# Side-chain replacements in a minibinder against cilia- and flagella-associated protein 20

The binder covered a patch of loops and strands on a putative cilia- and flagella-associated protein 20, where arginines lay among polar and hydrophobic side chains. All structures and binding effects below came from computation, not measurement.

Target sequence: MFRNTFHTGFLSIYYAVGSKPLQIWDVQAKDGTVEPTTDQDLESTVLAIQGANISTTLISCPSDSHKTLGIKLPWIVFLVKNLDEHFSLEIEILDDKKYRRRFRASTFQASTRVASNICTMPLKLEAGWNQIKFNLDEFCSRAYGTHFSEALRVTVNANCRLRRVYFCDKSYTEAELPGEFKLFRVVRSEENIQRDVAAAAEGDGGQECDVEEEQLSE

Starting binder (92 residues): GVKIKTITSKELQEILEELKKTDDDNEVLVLLDKLLDFLENDDDVVLFTDENGKVLFEFSRDELLDPPSASDQLKYALSKAKDVTATVVKYN

Predicted complex (target, then binder):
Amino acid sequence: MFRNTFHTGFLSIYYAVGSKPLQIWDVQAKDGTVEPTTDQDLESTVLAIQGANISTTLISCPSDSHKTLGIKLPWIVFLVKNLDEHFSLEIEILDDKKYRRRFRASTFQASTRVASNICTMPLKLEAGWNQIKFNLDEFCSRAYGTHFSEALRVTVNANCRLRRVYFCDKSYTEAELPGEFKLFRVVRSEENIQRDVAAAAEGDGGQECDVEEEQLSE
Amino acid sequence: GVKIKTITSKELQEILEELKKTDDDNEVLVLLDKLLDFLENDDDVVLFTDENGKVLFEFSRDELLDPPSASDQLKYALSKAKDVTATVVKYN
Repeated sequence: MFRNTFHTGFLSIYYAVGSKPLQIWDVQAKDGTVEPTTDQDLESTVLAIQGANISTTLISCPSDSHKTLGIKLPWIVFLVKNLDEHFSLEIEILDDKKYRRRFRASTFQASTRVASNICTMPLKLEAGWNQIKFNLDEFCSRAYGTHFSEALRVTVNANCRLRRVYFCDKSYTEAELPGEFKLFRVVRSEENIQRDVAAAAEGDGGQECDVEEEQLSE
Repeated sequence: GVKIKTITSKELQEILEELKKTDDDNEVLVLLDKLLDFLENDDDVVLFTDENGKVLFEFSRDELLDPPSASDQLKYALSKAKDVTATVVKYN
């Protein structure tokens, strides 16, 4: 979808206040709901993704299962509200050796686990809104000894409220973000910055989610 | 050759008992993830056997990392046996 059309530092694939925010997403809500709602902390529209079974309630981009994103920006950021329920997300990427690698972060895991085609990692969210930043190149190098080439697919499962999903070329501090990418003033950005610093070693200013240090350090 | 190490533990049996009790599909994911602590290598498996030693389920590491909707099949199989034992088979 985006392989040959992108030259800027930021690329949103989901924004809750956009005109058709799920236009490029497949929506699965068999055992749950995927609905826009007003979040009181943000005083604005978010997407509520809620279900008793997180495996069957999700959104996935691109909508066509035979297509891929082709996004070469190595950072992905999720703006999600913790609902104190189980939550999962996943990014599929192509590495520089042409292998497809899946990175899943979930609240139901106790530790990071690496297999040839999937790396799964614990996700610990703070109360309220979280800025989850992932350095996909660092994930590739730490898990597989390879480098990120492009993102292929992003999936966000129940249970969360979702405000934005975007890619960027580097880790940005809250002060450096354009206004449209900032969370409202209740954002817990300093914890996210702390985790990105611990994880990335090469980066600054960004935060990573509550994924265990096995992902973030050696 | 190949050295097979077989593990039966209180922790494995506790996970199995919780799998038998739970109605919550997300709790099944938590419990299946706990089984992964026993599977260090790709060839390692978890076996669920009945009171006669017949294998009811075998879970590979890959299956536990990316579980399909197996909770109904697992619960059905567990309900068919009087006693079920969980063991881990490890390869060198």

Initially, the binder's second helix lay along target Ala52 to Ile54 and Phe108 to Arg113. Its third helix and the following loop reached target Arg102, Arg104, Val114 and Ile118. Each round modified the best design so far, the incumbent, and all replacements were in the binder.

## Round 1: Asn26→Val, Arg61→Ile, Leu65→Tyr

These replacements likely made the binder looser than the starting design. Asn26 and Arg61 had hydrogen-bonded to the target backbone, which valine and isoleucine side chains cannot do, and Leu65 had packed against target Arg113 and Ile118. The variant had no reliable pose, and the incumbent stayed.

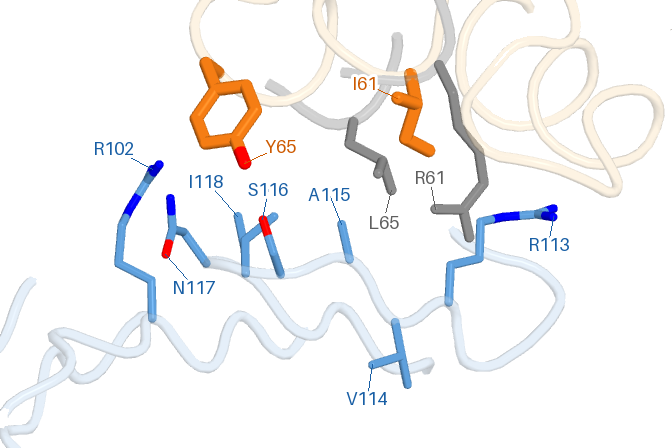
Leu65→Tyr and Arg61→Ile overlaid on the earlier pose near target Arg102 and Arg113 to Ile118, with old side chains gray, new ones orange and target residues blue. Throughout, dashed lines are the polar contacts of just the one model drawn; the text counts only contacts that most of the models share.

## Round 2: Val46→Ile, Pro68→His

With Val46→Ile and Pro68→His, predicted binding came out weaker than for the incumbent, which was retained. Neither original residue had touched the target consistently, and the variant's placement was uncertain, so contacts offered no explanation.

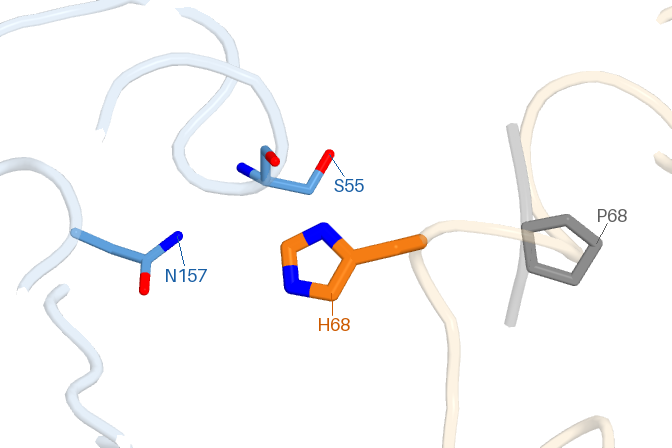
Pro68→His near target Ser55 and Asn157.

## Round 3: Pro68→His

Pro68→His alone appeared to impair modelled binding and was discarded. Again no dependable pose emerged. Histidine at this position in the fourth helix was thus unfavorable in the starting background even without Val46→Ile.

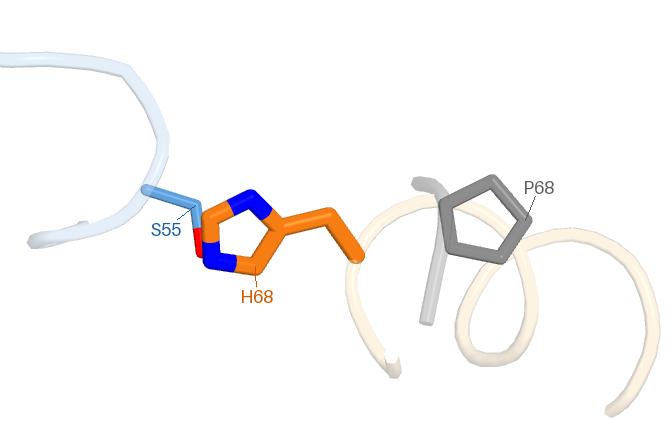
Pro68→His overlaid on the earlier pose near target Ser55.

## Round 4: Asp25→Glu, Leu36→Glu, Arg61→Gln

This combination was predicted to give a looser binder and was dropped. It altered three contacts at once: Asp25's hydrogen bond to target Asn53, Leu36's packing on target Arg113, and Arg61's bond to the target Val114 backbone. The variant could not be placed with confidence, and no single cause was identifiable.

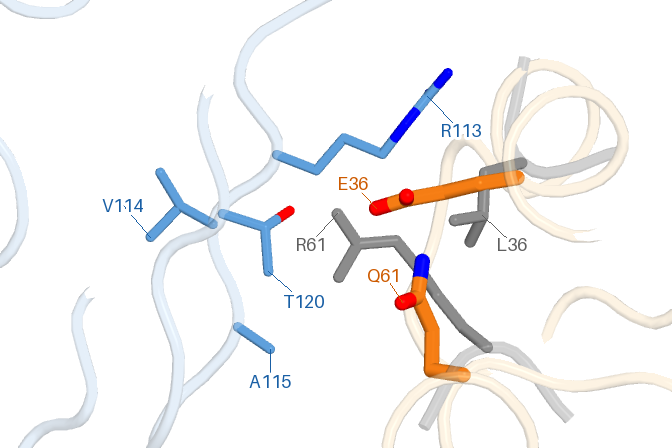
Leu36→Glu and Arg61→Gln overlaid on the earlier pose near target Arg113, Val114, Ala115 and Thr120.

## Round 5: Asp33→Asn, Leu36→Ala

With this pair, computed binding was weaker, and the incumbent stood. Asp33 had formed a salt bridge with target Arg113, against which Leu36 packed. Removing both charge and bulk plausibly loosened the hold on that arginine, although the new pose was unresolved.

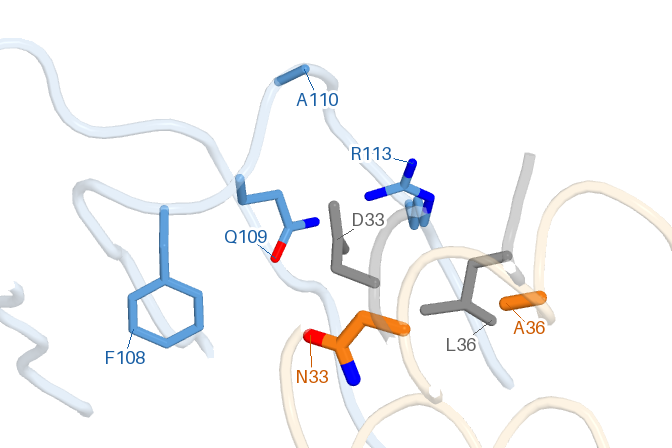
Asp33→Asn and Leu36→Ala near target Phe108, Gln109, Ala110 and Arg113.

## Round 6: Pro67→Thr, Pro68→His, Asp72→Asn

These replacements appeared to improve predicted binding, and all were carried forward. None of the original residues, all in the fourth helix, had made steady target contact. Thr67 now hydrogen-bonded to target Arg104 and packed on Phe108. His68 packed against target Ile54, Ser55, Arg104 and Phe108 and hydrogen-bonded to Ser55 and Ser88. Asn72 only grazed the target, and binder Val30 lost its contact with Phe108.

Since His68 had been unfavorable alone, its companions apparently mattered. Replacing the neighboring rigid proline may have let the histidine settle against the target.

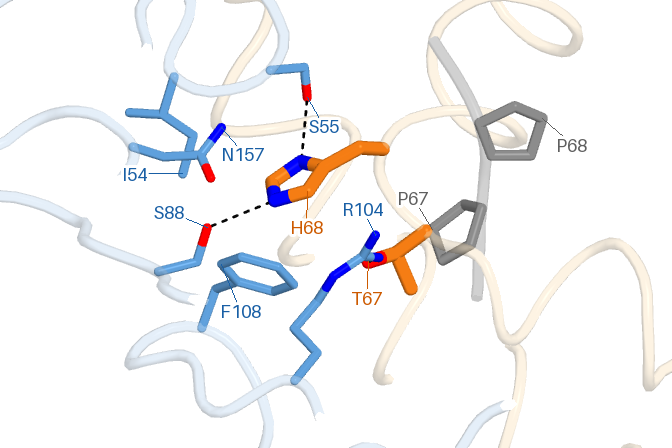
Pro68→His and Pro67→Thr, with the old binder overlaid on the new pose, near target Ile54, Ser55, Ser88, Arg104, Phe108 and Asn157.

## Round 7: Phe57→Leu, Asp62→Glu

The pair likely made the binder tighter, and the variant became the incumbent. Asp62, in the third helix, had only brushed target Ala115 and Ser116. One methylene longer, Glu62 packed on Ala115 and hydrogen-bonded to both backbone and side chain of target Asn117. Position 57 stayed off the interface, so added reach was the likelier explanation, though it was not isolated. Binder Val30 and Leu65 gained packing, while Leu36 and His68 each lost a contact.

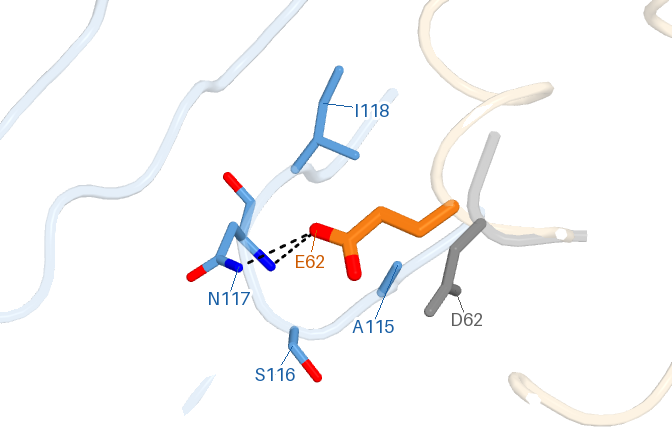
Asp62→Glu near target Ala115, Ser116, Asn117 and Ile118.

## Round 8: Asp66→Ser

With Asp66→Ser, predicted binding came out far weaker, and the incumbent remained. Asp66, in a binder loop, had formed a salt bridge with target Arg102, which neutral serine cannot reproduce. No reliable pose was found, but this single replacement suggested that the charge pair was an anchor.

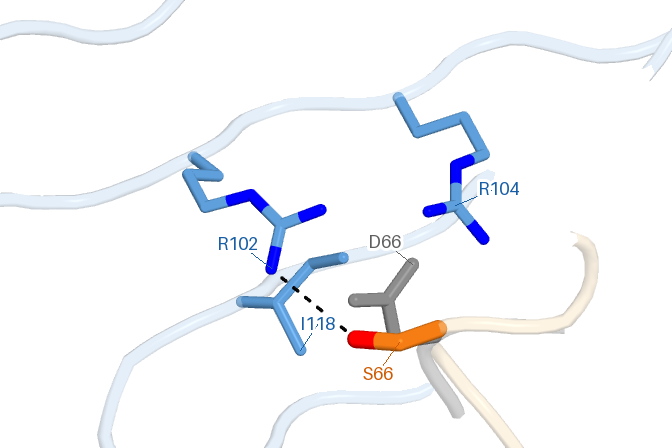
Asp66→Ser near target Arg102, Arg104 and Ile118.

## Round 9: Leu29→Lys, Arg61→Ser

These replacements appeared to impair modelled binding severely and were not kept. Leu29 had packed on target Ile54 and Phe108, a hydrophobic spot ill-suited to a charged lysine. Serine was probably too short to inherit Arg61's bond to the target backbone. Either could have been responsible, and the pose was uncertain.

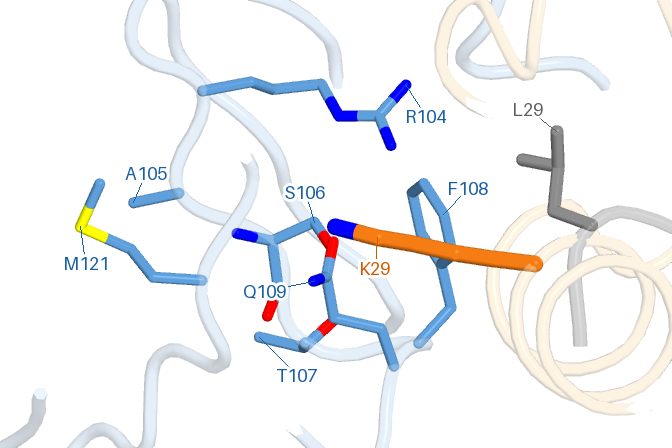
Leu29→Lys overlaid on the earlier pose near target Arg104 to Gln109 and Met121.

## Round 10: Val30→Arg, Asp66→Arg

This pair was predicted to make the binder much looser and was rejected. Val30 had packed on target Phe108, and Asp66 had paired with target Arg102. Although the variant lacked a trustworthy pose, charge reversal at position 66 would be expected to turn attraction into repulsion.

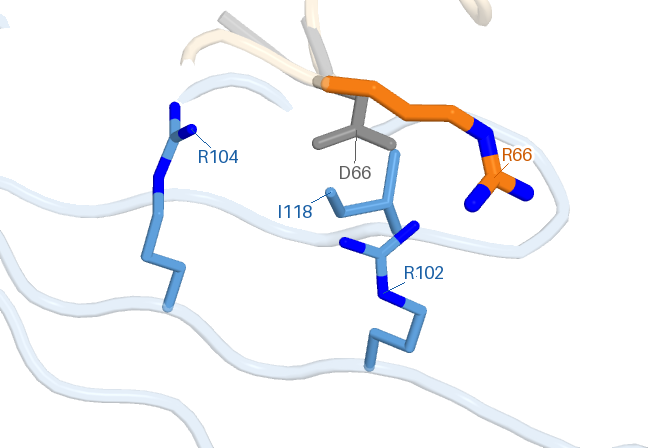
Asp66→Arg overlaid on the earlier pose near target Arg102, Arg104 and Ile118.

## Round 11: Lys75→Asp

With Lys75→Asp, computed binding came out stronger, and the replacement was adopted. Lys75, in the fourth helix, had only skimmed target Asn53, and Asp75 made no steady contact. Elsewhere, binder Glu62 gained packing on target Asn117 and Ile118, and binder Thr67 on Phe108. The benefit seemed indirect, perhaps because a more negative binder suited this arginine-rich surface.

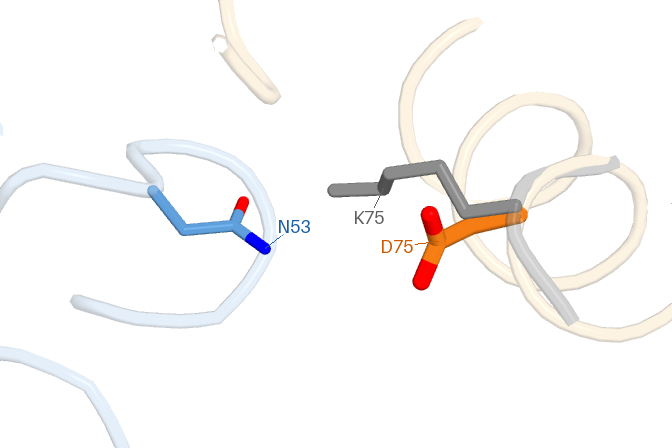
Lys75→Asp near target Asn53.

## Round 12: Leu36→Gln, Asp42→Asn

These replacements appeared to weaken predicted binding, so the incumbent was unchanged. Gln36 packed on target Arg113 as leucine had, and added a hydrogen bond to it. However, loop residue 42 lost its marginal contact with target Ala115 and Ser116, along with its charge, and binder Glu62 lost a hydrogen bond to target Asn117. The new bond apparently did not compensate.

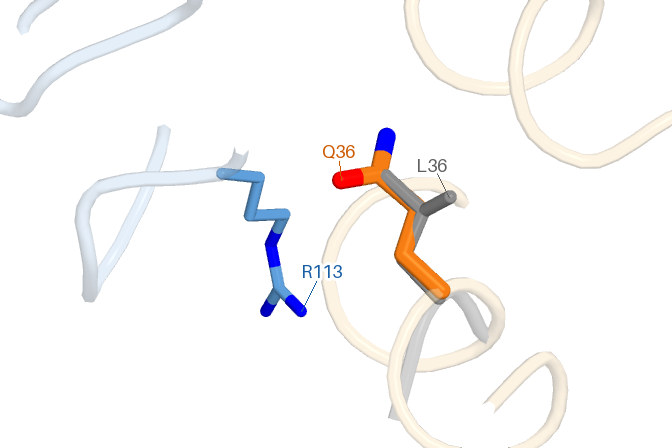
Leu36→Gln near target Arg113.

## Round 13: Asp25→Ala, Asp42→Glu

The pair likely produced a tighter binder, and both replacements were carried forward. Ala25 still packed on target Asn53 but gave up the aspartate's hydrogen bond, while Glu42 made no steady contact. The contacts did not explain the gain, though alanine's preference for helices may have steadied the second helix.

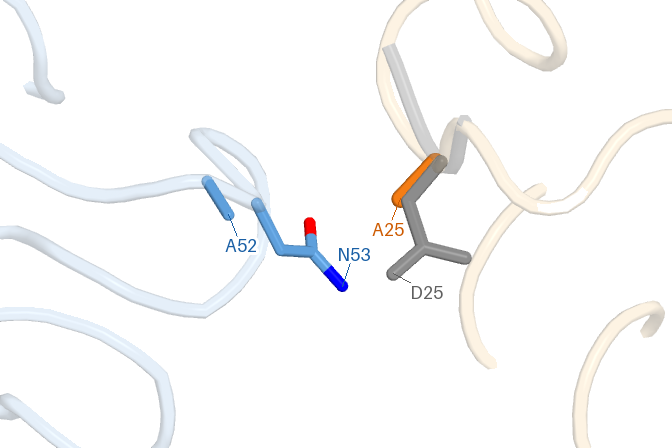
Asp25→Ala near target Ala52 and Asn53.

## Round 14: Leu36→Ala

With Leu36→Ala, modelled binding came out weaker, and leucine was retained. Alanine scarcely reached target Arg113, where leucine had packed. Binder Leu65 and His68 also lost packing on target Ile118 and Asn157, respectively, suggesting that bulk at position 36 helped seat the wider interface.

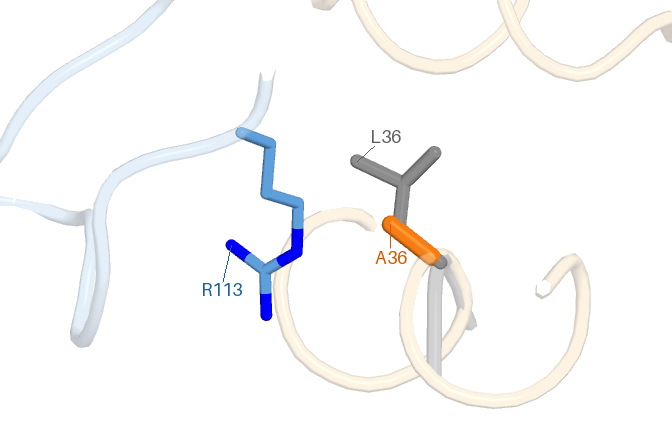
Leu36→Ala near target Arg113.

## Round 15: Val30→Tyr, Glu62→Gln

These replacements appeared to impair predicted binding greatly and were discarded. Tyrosine may have crowded target Phe108, where the compact Val30 had fitted. Glutamine kept Glu62's length but removed its charge, possibly disturbing the hydrogen bonds to target Asn117. The pose was unreliable, and the two effects could not be separated.

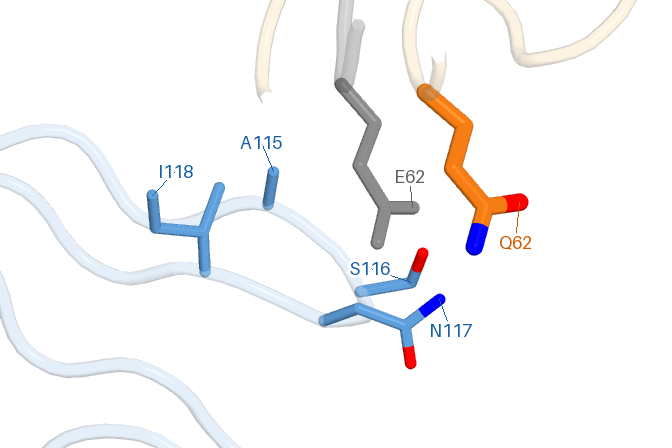
Glu62→Gln near target Ala115, Ser116, Asn117 and Ile118.

## Round 16: Thr6→Ile, Glu42→Asp, Arg61→Tyr

This combination likely made the binder far looser, and the incumbent stood. Positions 6 and 42 remained off the interface. Tyr61 made only glancing contact with target Arg113 and Val114, losing arginine's bond to the Val114 backbone. Binder Leu65 and Thr67 lost hydrogen bonds to target Arg104, and Val30 left Phe108. New contacts, including a salt bridge from binder Asp66 to Arg104, apparently did not offset these losses.

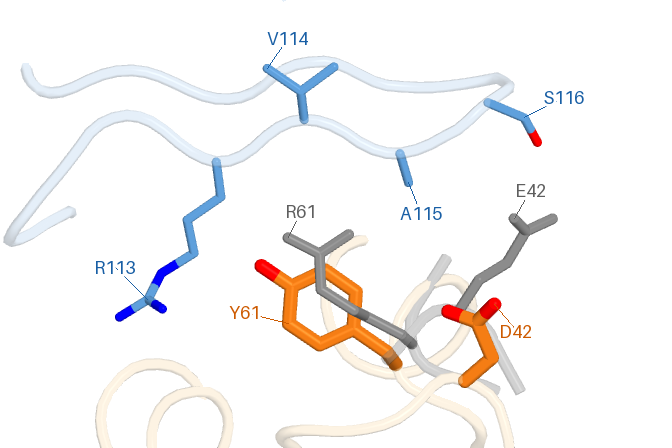
Arg61→Tyr and Glu42→Asp near target Arg113, Val114, Ala115 and Ser116.

## The resulting design

The best design overall came from round 13. It carried Asp25→Ala, Asp42→Glu, Phe57→Leu, Asp62→Glu, Pro67→Thr, Pro68→His, Asp72→Asn and Lys75→Asp. It was predicted to bind far better than the start, with a confidently modelled interface.

Final binder: GVKIKTITSKELQEILEELKKTDDANEVLVLLDKLLDFLENEDDVVLFTDENGKVLLEFSREELLDTHSASNQLDYALSKAKDVTATVVKYN

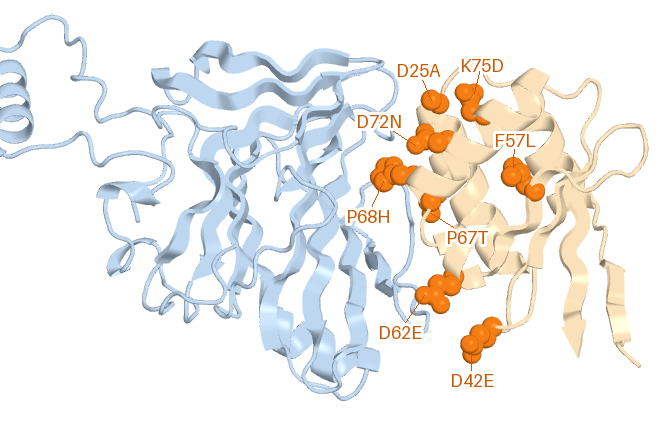
The final complex, with the target pale blue, the binder pale orange and side chains that differ from the start as orange spheres.

## What the target wanted from a binder

The predictions favored acidic partners for the target's arginines: binder Asp66 for Arg102, despite nearby target Glu90, and binder Asp33 and Asp37 for Arg113. They also favored aliphatic packing, with binder Leu29 and Val30 at the target's Ile54 and Phe108 patch, Leu36 on Arg113, and Leu65 on Arg113 and Ile118.

Exposed target backbone was met by the hydrogen-bonding side chains of binder Asn26, Arg61 and Glu62. Binder Thr67 and His68, introduced together with Asn72, extended the interface around target Arg104, Ser55 and Ser88.

The clearest changes to avoid were replacing Asp66 with a neutral serine, shortening Leu36, and introducing His68 on its own. Every variant that replaced Arg61, or put a charged or bulky residue at position 29 or 30, was also predicted to bind more weakly, although those replacements were never examined singly.